# Side-chain substitutions in a minibinder against a Methanomicrobiales glutaredoxin domain

The surface covered by the binder lies toward the C-terminal end of the target, a glutaredoxin domain-containing protein from Methanomicrobiales. Built mostly from loops and helices, it mixes acidic side chains with nonpolar ones, including a tryptophan. The binder is a helical protein of 63 residues. All structures and binding effects described here are computed predictions, not experimental measurements.

Target sequence: MAEVIVYSQKEHPQCEELKGVLREQGVSYREINIHNPEAVIALKEQGCTALEPPVISVRSGNRIQNVLTNDDLFWDGTLIREAVLDLAGKTSSVIT

Starting binder sequence: QRFEEFFSRRHRALLRRLFRRFGSSPAALRPIVGEEAFERNYRRYGPPFEEALRELYEEALAA

Predicted starting complex, target first:
């Protein structure tokens, strides 16, 4: 069973934008403050240091399968919605 | 390299994957990167930006 974890910060517009997409798509997730020592350790194990929130990851058991950082999720200040859907295993409705 | 002017190495890899999975034409890239961001960059940089996007699309198809 895959678990989605969002590393976030309070009153952070980009974190709210990411969580909004997850809720819209019915994706269950855990939220951890990115400055929490446990979060810092987990992200460092993924090679993610000096991170800006949000960061989203997928874990299966004790193995983290994928991580998208703020720099991955946002291009020119805009959330790449399909990146979130792809990570969560959802189908996108892309107009062709 | 033109991609590095507009897209980081991580963004290029991510966008190729998303385009391959979700895209069926060059037009699919606009909703993926966001309409406003697309328009802003096209207005600011013009044809070089469009060329970079088309190369990304063609690169994804060649995979």
């Amino acid at each position: 069973m895959a678990e989605v974890i969002v590393y976030s910060q309070k009153e952070h517009p980009q974190c709210e934008e990411l969580k909004g997409v997850l809720r819209e798509q019915g994706v269950s997730y855990r939220e951890i403050n990115i400055h929490n020592p446990e979060a810092v350790i987990a992200l460092k194990e993924q090679g993610c240091t000096a991170l800006e929130p949000p960061v989203i990851s997928v874990r299966s058991g004790n193995r983290i399968q994928n991580v998208l950082t703020n720099d991955d999720l946002f291009w020119d200040g805009t959330l790449i919605r399909e990146a979130v859907l792809d990570l969560a295993g959802k189908t996108s409705s892309v107009i062709t | 390299q033109r991609f590095e002017e507009f897209f980081s190495r991580r963004h290029r890899a991510l966008l190729r994957r998303l385009f391959r999975r979700f895209g069926s034409s060059p037009a699919a890239l606009r909703p993926i990167v966001g309409e406003e961001a697309f328009e802003r960059n096209y207005r600011r940089y013009g044809p070089p930006f469009e060329e970079a996007l088309r190369e990304l699309y063609e690169e994804a198809l060649a995979a």

Every substitution is made in the binder. Each candidate is compared with its parent, the best design up to that point.

## 1. A37I

Ala37, in the binder's fourth helix, packs against target Trp75. Given A37I, the model expects improved binding, and this candidate becomes the parent.

Ile37 reaches target Thr78 and Ile80 as well as Trp75. Binder Leu15 now meets Trp75, and binder Glu36 packs on and hydrogen-bonds to Thr78. The larger branched side chain probably fills a partly nonpolar space, outweighing the loss of polar links from binder Phe6 to Trp75 and from binder Arg40 and Asn41 to target Asp76.

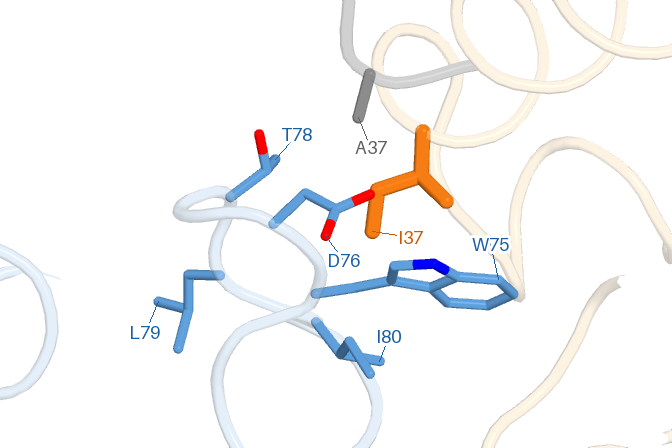
A37I beside target Trp75, Thr78 and Ile80, with the old side chain gray, the new one orange and target residues blue. In every panel, a dashed line is a polar contact in that particular model; some don't hold up in repeat predictions, and the text doesn't count them.

## 2. F22M

Phe22, in the second helix, lies against target Glu82, Asp86 and Ser92. The F22M variant, modelled in complex with the target, is seemingly a weaker binder and is not kept.

Met22 touches target Val94 instead. Binder Arg17 stops packing on Asp86, and binder Arg21 loses hydrogen bonds to the target backbone at Asp86 and Lys90. A flexible chain may cover this surface less well than a flat ring.

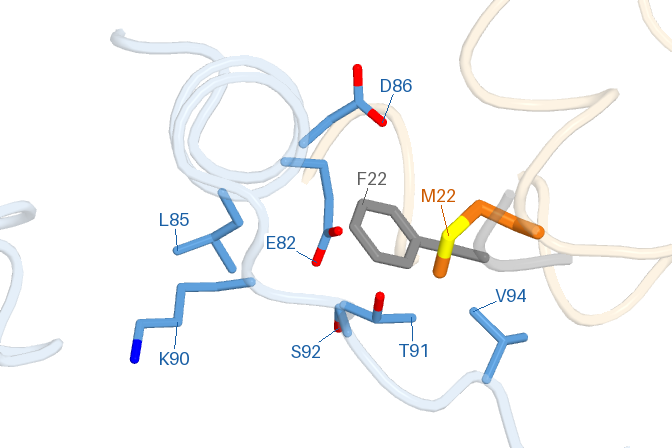
F22M with target Glu82, Asp86, Ser92 and Val94.

## 3. R10L/P31Y

Arg10, in the second helix, hydrogen-bonds to target Thr69 and forms a salt bridge with Asp72. Pro31, in the third, packs on target Val94. For R10L/P31Y, the prediction is a far worse binder, so the parent stands.

No reliable binding geometry emerges. Leucine cannot pair with a carboxylate, and tyrosine is much bulkier than proline; either could be responsible.

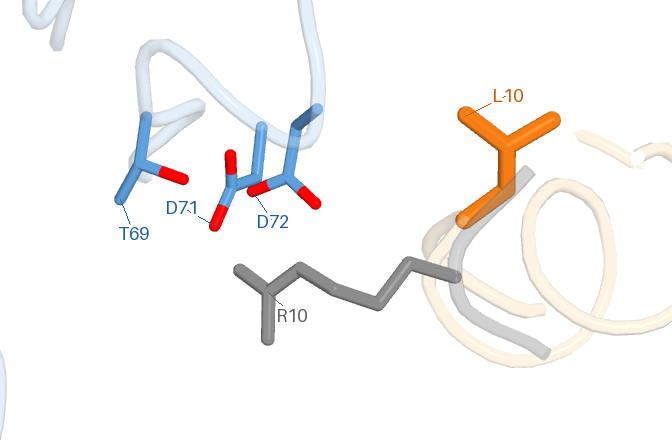
R10L near target Thr69, Asp71 and Asp72.

## 4. N41S/F49Y

Asn41 in the fourth helix and Phe49 in the fifth both rest against target Trp75. For N41S/F49Y, computed binding to the target is much lower, and the pair is dropped.

The model cannot place this binder with confidence. Shortening one side chain and adding a hydroxyl to the other may spoil the enclosure of the tryptophan, although their effects cannot be separated.

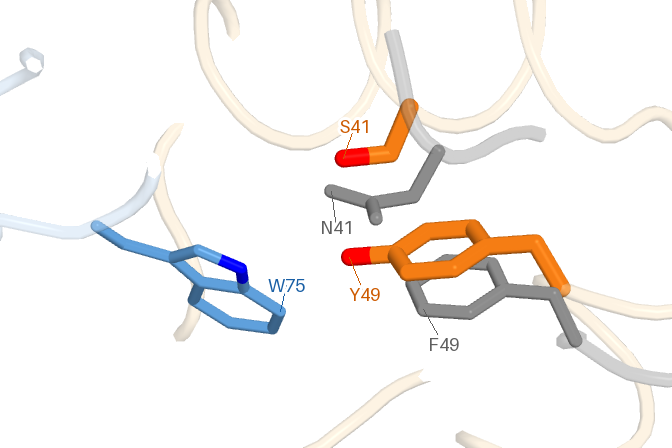
N41S/F49Y around target Trp75.

## 5. R10S/I37T

Arg10 engages target Thr69 and Asp72, while Ile37 packs on target Trp75, Thr78 and Ile80. R10S/I37T likely makes the binder much looser than the parent, which is retained.

The complex is too uncertain to assign contacts. Serine removes a positive charge, and threonine keeps isoleucine's branching but is smaller and polar, so two parts of the interface may suffer together.

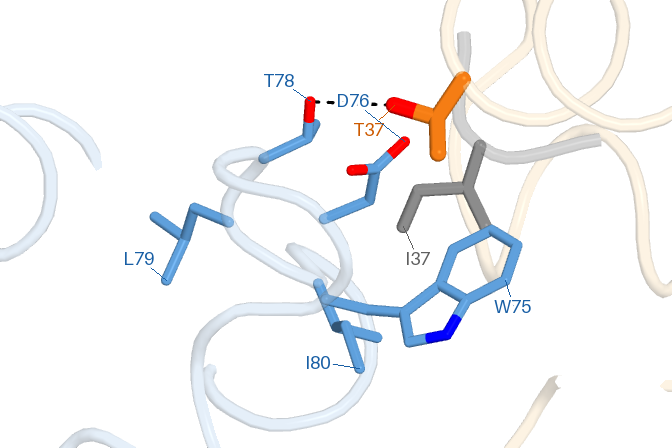
I37T near target Trp75, Thr78 and Ile80.

## 6. R10Y/F49W

This candidate replaces Arg10, the partner of target Thr69 and Asp72, and Phe49, which touches target Trp75. In the computed evaluation, R10Y/F49W hurts binding severely and is set aside.

No dependable arrangement is found. Tyrosine offers Asp72 no countercharge, and a tryptophan at position 49 could crowd its surroundings, but neither explanation is tested alone.

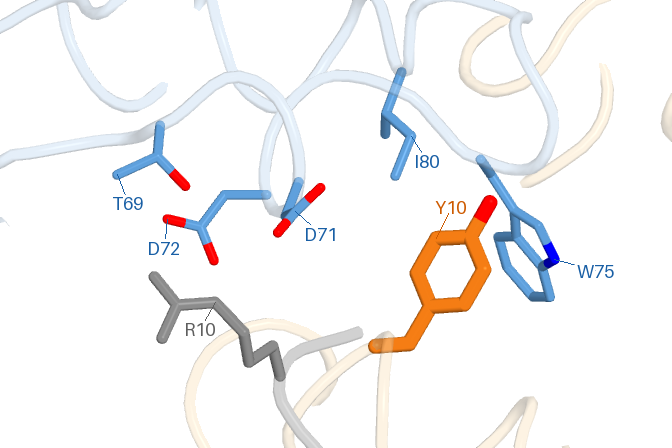
R10Y, with the variant laid onto the earlier design's pose, near target Thr69, Asp71 and Asp72.

## 7. F7G/F22Y

Phe7, in the loop after the first helix, packs on target Trp75; Phe22 meets target Glu82, Asp86 and Ser92. Given F7G/F22Y, the model expects improved binding, and both substitutions are carried forward.

Gly7 only grazes Trp75, but binder Phe3 now packs there. Tyr22 hydrogen-bonds to Asp86 and packs on it and on target Ile95. Glycine may make room for Phe3, while tyrosine keeps a ring and adds a donor suited to a carboxylate; the credit cannot be divided. The Arg17 and Arg21 contacts lost with F22M disappear here too, so they seem dispensable.

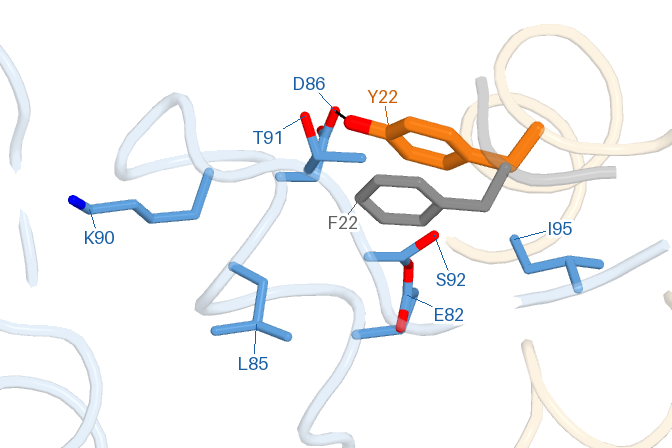
F22Y with target Glu82, Asp86, Ser92 and Ile95.

## 8. F6S/S24Q

Phe6, in the first helix, has only marginal contact with target Trp75, as does the binder's loop residue Ser24 with target Thr96. Modelled with the target, the F6S/S24Q variant appears to be a far weaker binder and is discarded.

Its placement is unresolved. Such faint original contacts do not explain the loss, which might instead involve the binder's own fold.

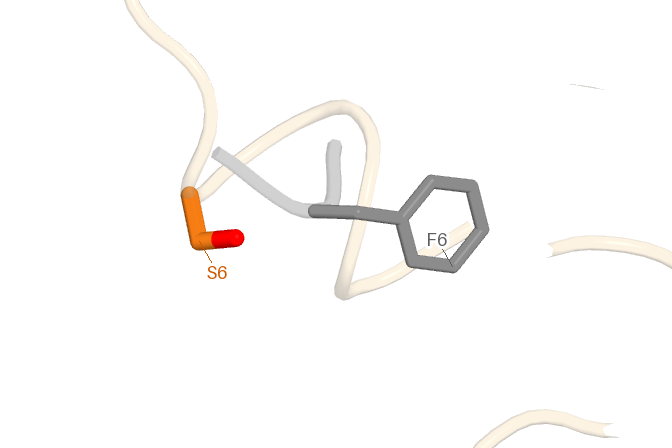
F6S, with the variant laid onto the earlier design's pose and no target residue close enough to be drawn.

## 9. H11Y/A28V

His11, in the second helix, hydrogen-bonds to the target backbone at Asp71 and Phe74 and packs on Asp72 and Trp75. Ala28, in the third helix, has no consistent target contact. H11Y/A28V is predicted to be a much worse binder, leaving the parent in place.

The model settles on no clear complex. The longer tyrosine probably cannot reproduce histidine's backbone hydrogen bonds, though valine may also contribute.

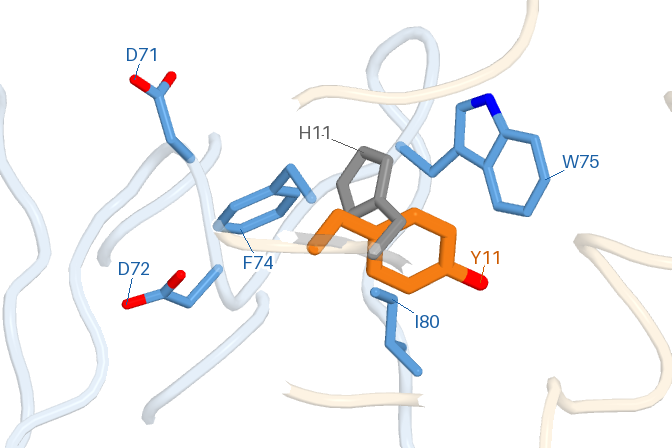
H11Y near target Asp71, Asp72, Phe74 and Trp75.

## 10. H11Q/I37A

His11 binds the backbone of target Asp71 and Phe74, and Ile37 covers target Trp75, Thr78 and Ile80. For H11Q/I37A, predicted binding is far lower, and neither substitution is kept.

No trustworthy geometry results. Returning to alanine undoes the favorable substitution of candidate 1, so it remains unclear how well glutamine, which can hydrogen-bond but has no ring, stands in for histidine.

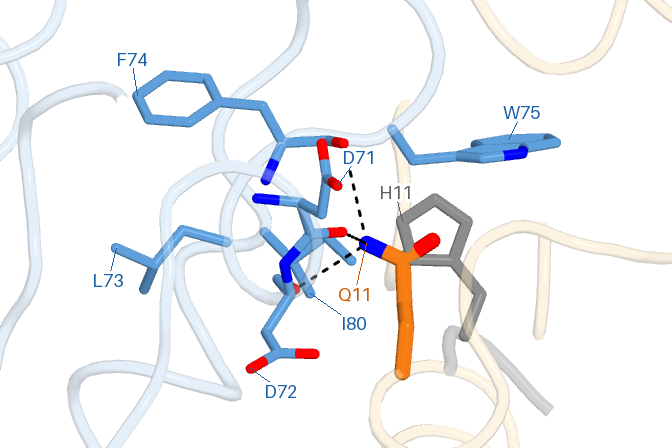
H11Q near target Asp71, Phe74 and Trp75.

## 11. E36Y

Glu36, in the fourth helix, packs on target Thr78 and hydrogen-bonds to it. E36Y likely makes the binder considerably looser than the parent, so glutamate stays.

Tyr36 still packs on Thr78, but the hydrogen bond is gone. Because this substitution is made alone, it suggests that the site favors a well-placed acceptor over aromatic bulk, although that change may not account for the whole drop.

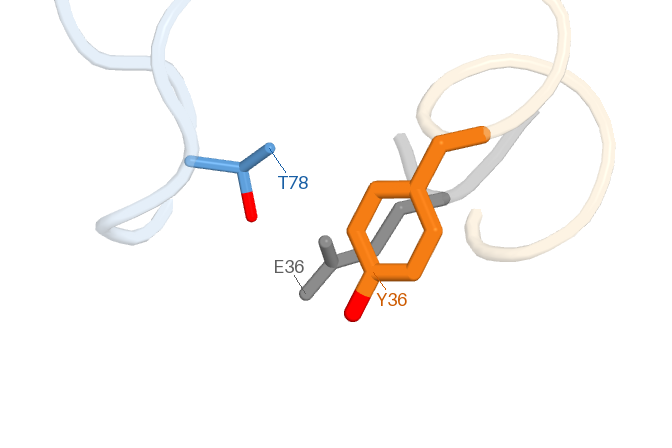
E36Y beside target Thr78.

## 12. I37Y

Ile37 sits against target Trp75, Thr78 and Ile80. Evaluated computationally, I37Y greatly hurts binding and is rejected.

The binder can no longer be positioned reliably. Together with A37I, this suggests a space of limited size, which alanine underfills and a long, rigid phenol overfills.

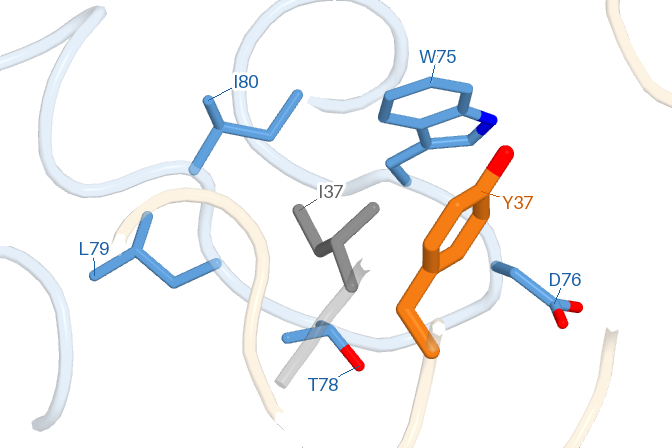
I37Y near target Trp75, Thr78 and Ile80.

## 13. G7T/L18Q

Gly7 scarcely meets target Trp75, whereas Leu18, in the second helix, packs on target Glu82, Ala83 and Asp86. Given G7T/L18Q, the model expects sharply diminished binding, and the parent is unchanged.

The bound arrangement is uncertain. Glutamine may be too polar to lie against Ala83 and the aliphatic parts of the neighboring acids, or threonine may restrict the binder's loop.

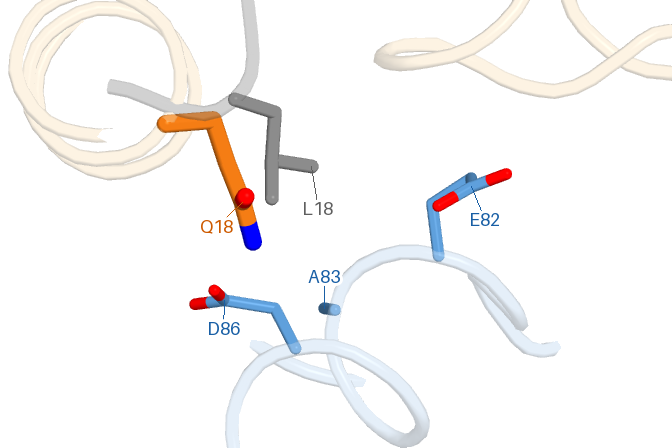
L18Q near target Glu82, Ala83 and Asp86.

## 14. R17T/R40H

Arg17, in the second helix, just brushes target Leu68 and Asp86. Arg40, in the fourth, hydrogen-bonds to target Thr78 and the Trp75 backbone. The modelled R17T/R40H variant is seemingly a much weaker binder and goes no further.

Thr17 makes no lasting contact, and His40 only skims target Asp76. Binder Arg21 gains packing on Asp86, but binder Glu36 comes close to the like-charged target Glu17. Lost hydrogen bonds at position 40 and less positive charge facing an acidic surface are both plausible causes.

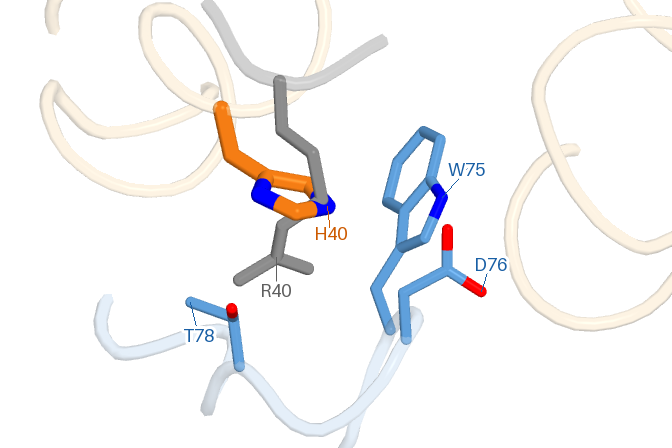
R40H with target Trp75, Asp76 and Thr78.

## 15. R17K/G23A

Arg17 makes glancing contact with target Leu68 and Asp86, and the binder's loop residue Gly23 has no steady partner on the target. For R17K/G23A, the prediction is a better binder, which becomes the parent.

Lys17 forms a salt bridge with Asp86, and binder Ile32 packs on target Glu82. Ala23 still makes no regular contact. Lysine may present its charge at a more suitable distance, and alanine may stiffen the loop; either or both could underlie the gain.

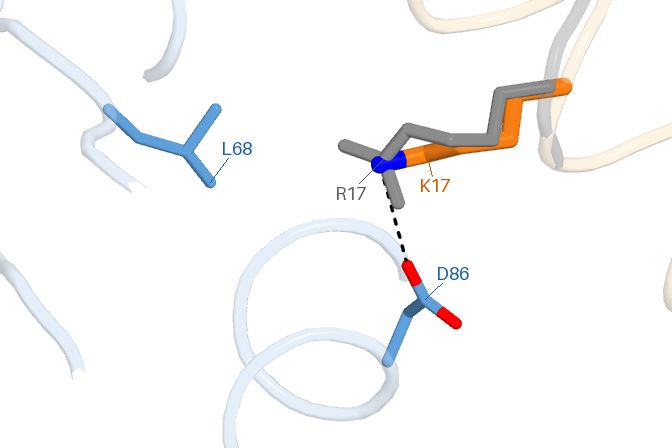
R17K with target Leu68 and Asp86.

## 16. R10T/A28P

In this parent, Arg10 packs on target Asp71 and forms a salt bridge with Asp72, and Ala28 touches target Ile95. For R10T/A28P, modelled binding is lower, and the pair is not adopted.

Thr10 packs on Asp72 without a salt bridge, and Pro28 loses hold of Ile95. Binder Phe6 gives up a backbone hydrogen bond to target Trp75, while Tyr22 and Ile32 lose packing on target Thr91 and Glu82, respectively. The missing charge and a proline-induced shift of the third helix could each contribute.

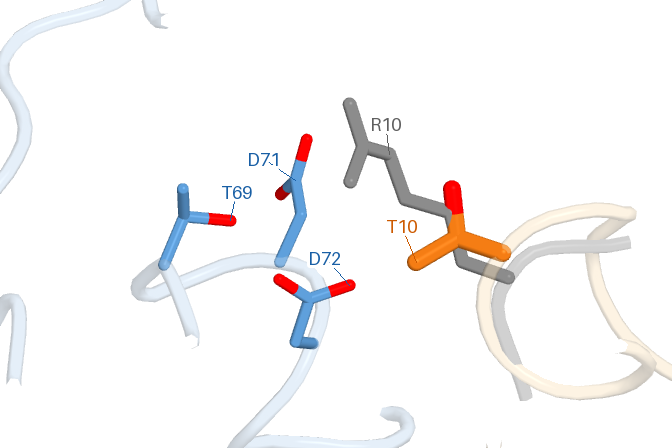
R10T with target Thr69, Asp71 and Asp72.

## 17. R10Q/I37H

Arg10 faces target Asp71 and Asp72, and Ile37 contacts target Trp75, Thr78 and Ile80. R10Q/I37H likely yields a far looser binder than the parent, which remains in place.

The model offers no credible placement. Glutamine is polar but uncharged, and histidine puts a polar ring where an aliphatic group sat, so both may be mismatched.

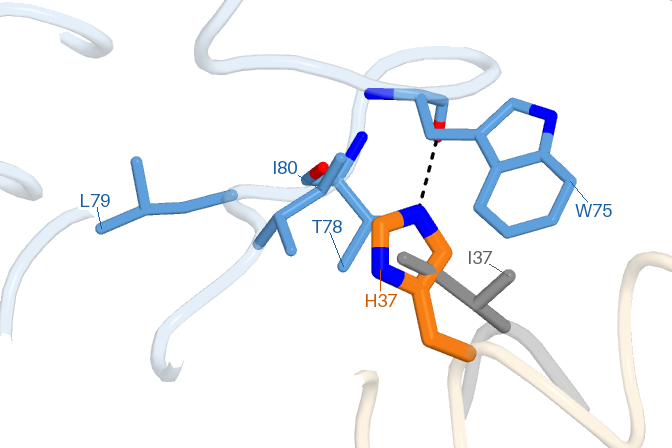
I37H near target Trp75, Thr78 and Ile80.

## 18. G7F/Y22F

Gly7 lies at the fringe of target Trp75. Tyr22 hydrogen-bonds to target Asp86 and packs on Asp86, Thr91, Ser92, Ser93 and Ile95. In the model, G7F/Y22F hurts binding substantially and is not kept.

Phe7 packs on Trp75 again, but binder Phe3 loses its packing there and Phe6 its backbone hydrogen bond. Phe22 retains Asp86, Thr91 and Ser92, without the hydrogen bond or the reach to Ser93 and Ile95. This reversal of candidate 7 supports Gly7 and Tyr22 as a pair without separating their roles.

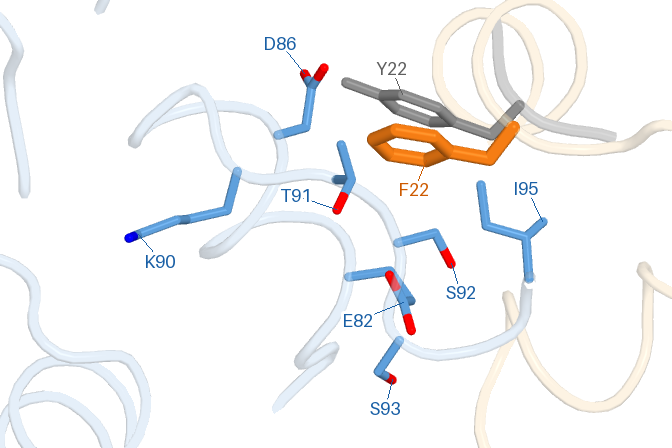
Y22F with target Asp86, Thr91, Ser92 and Ile95.

## Final design

The best design is candidate 15, which carries F7G/R17K/F22Y/G23A/A37I. It is predicted to bind far better than the starting design, and its interface is modelled with confidence.

Final binder sequence: QRFEEFGSRRHRALLRKLFRRYASSPAALRPIVGEEIFERNYRRYGPPFEEALRELYEEALAA

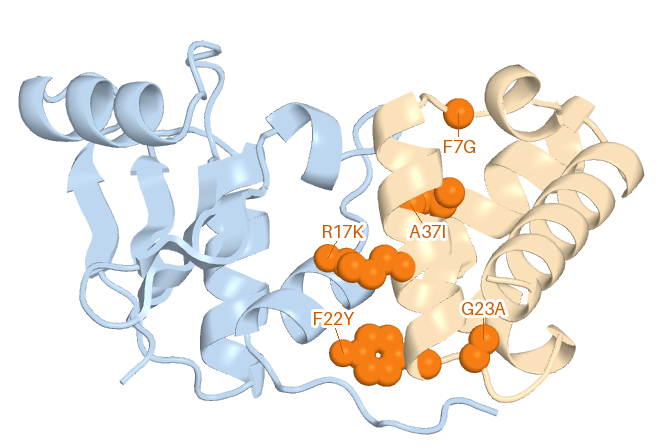
The final complex, with the target pale blue, the binder pale orange and side chains that differ from the start as orange spheres.

## What the predictions favor at this site

Target Trp75 is the center of the interface, surrounded by binder Phe3, His11, Leu15, Ile37 and Phe49. The predictions favor a medium-sized, branched nonpolar residue at position 37, where isoleucine outperforms both alanine and tyrosine. Alongside it, they favor side chains able to hydrogen-bond: Glu36 and Arg40 to target Thr78, and His11 and Arg40 to the target backbone.

The target's acids appear to want positive or hydrogen-bonding partners: binder Arg10 for Asp72, and Lys17, Arg21 and Tyr22 for Asp86. Binder Leu14 and Leu18 supply nonpolar cover for target Ala83, while Tyr22, Ala28, Pro31 and Ile32 gather around target Ile95. Tyr22 is favored together with Gly7, and Lys17 together with Ala23.

The clearest substitutions to avoid, each tested alone, are tyrosine at 36 or 37 and methionine at 22. Every candidate that replaces Arg10, His11, Leu18, Arg40 or Phe49 also fares worse in the model. Each of those carries a second substitution, so the predictions favor keeping these residues without establishing that any one is essential.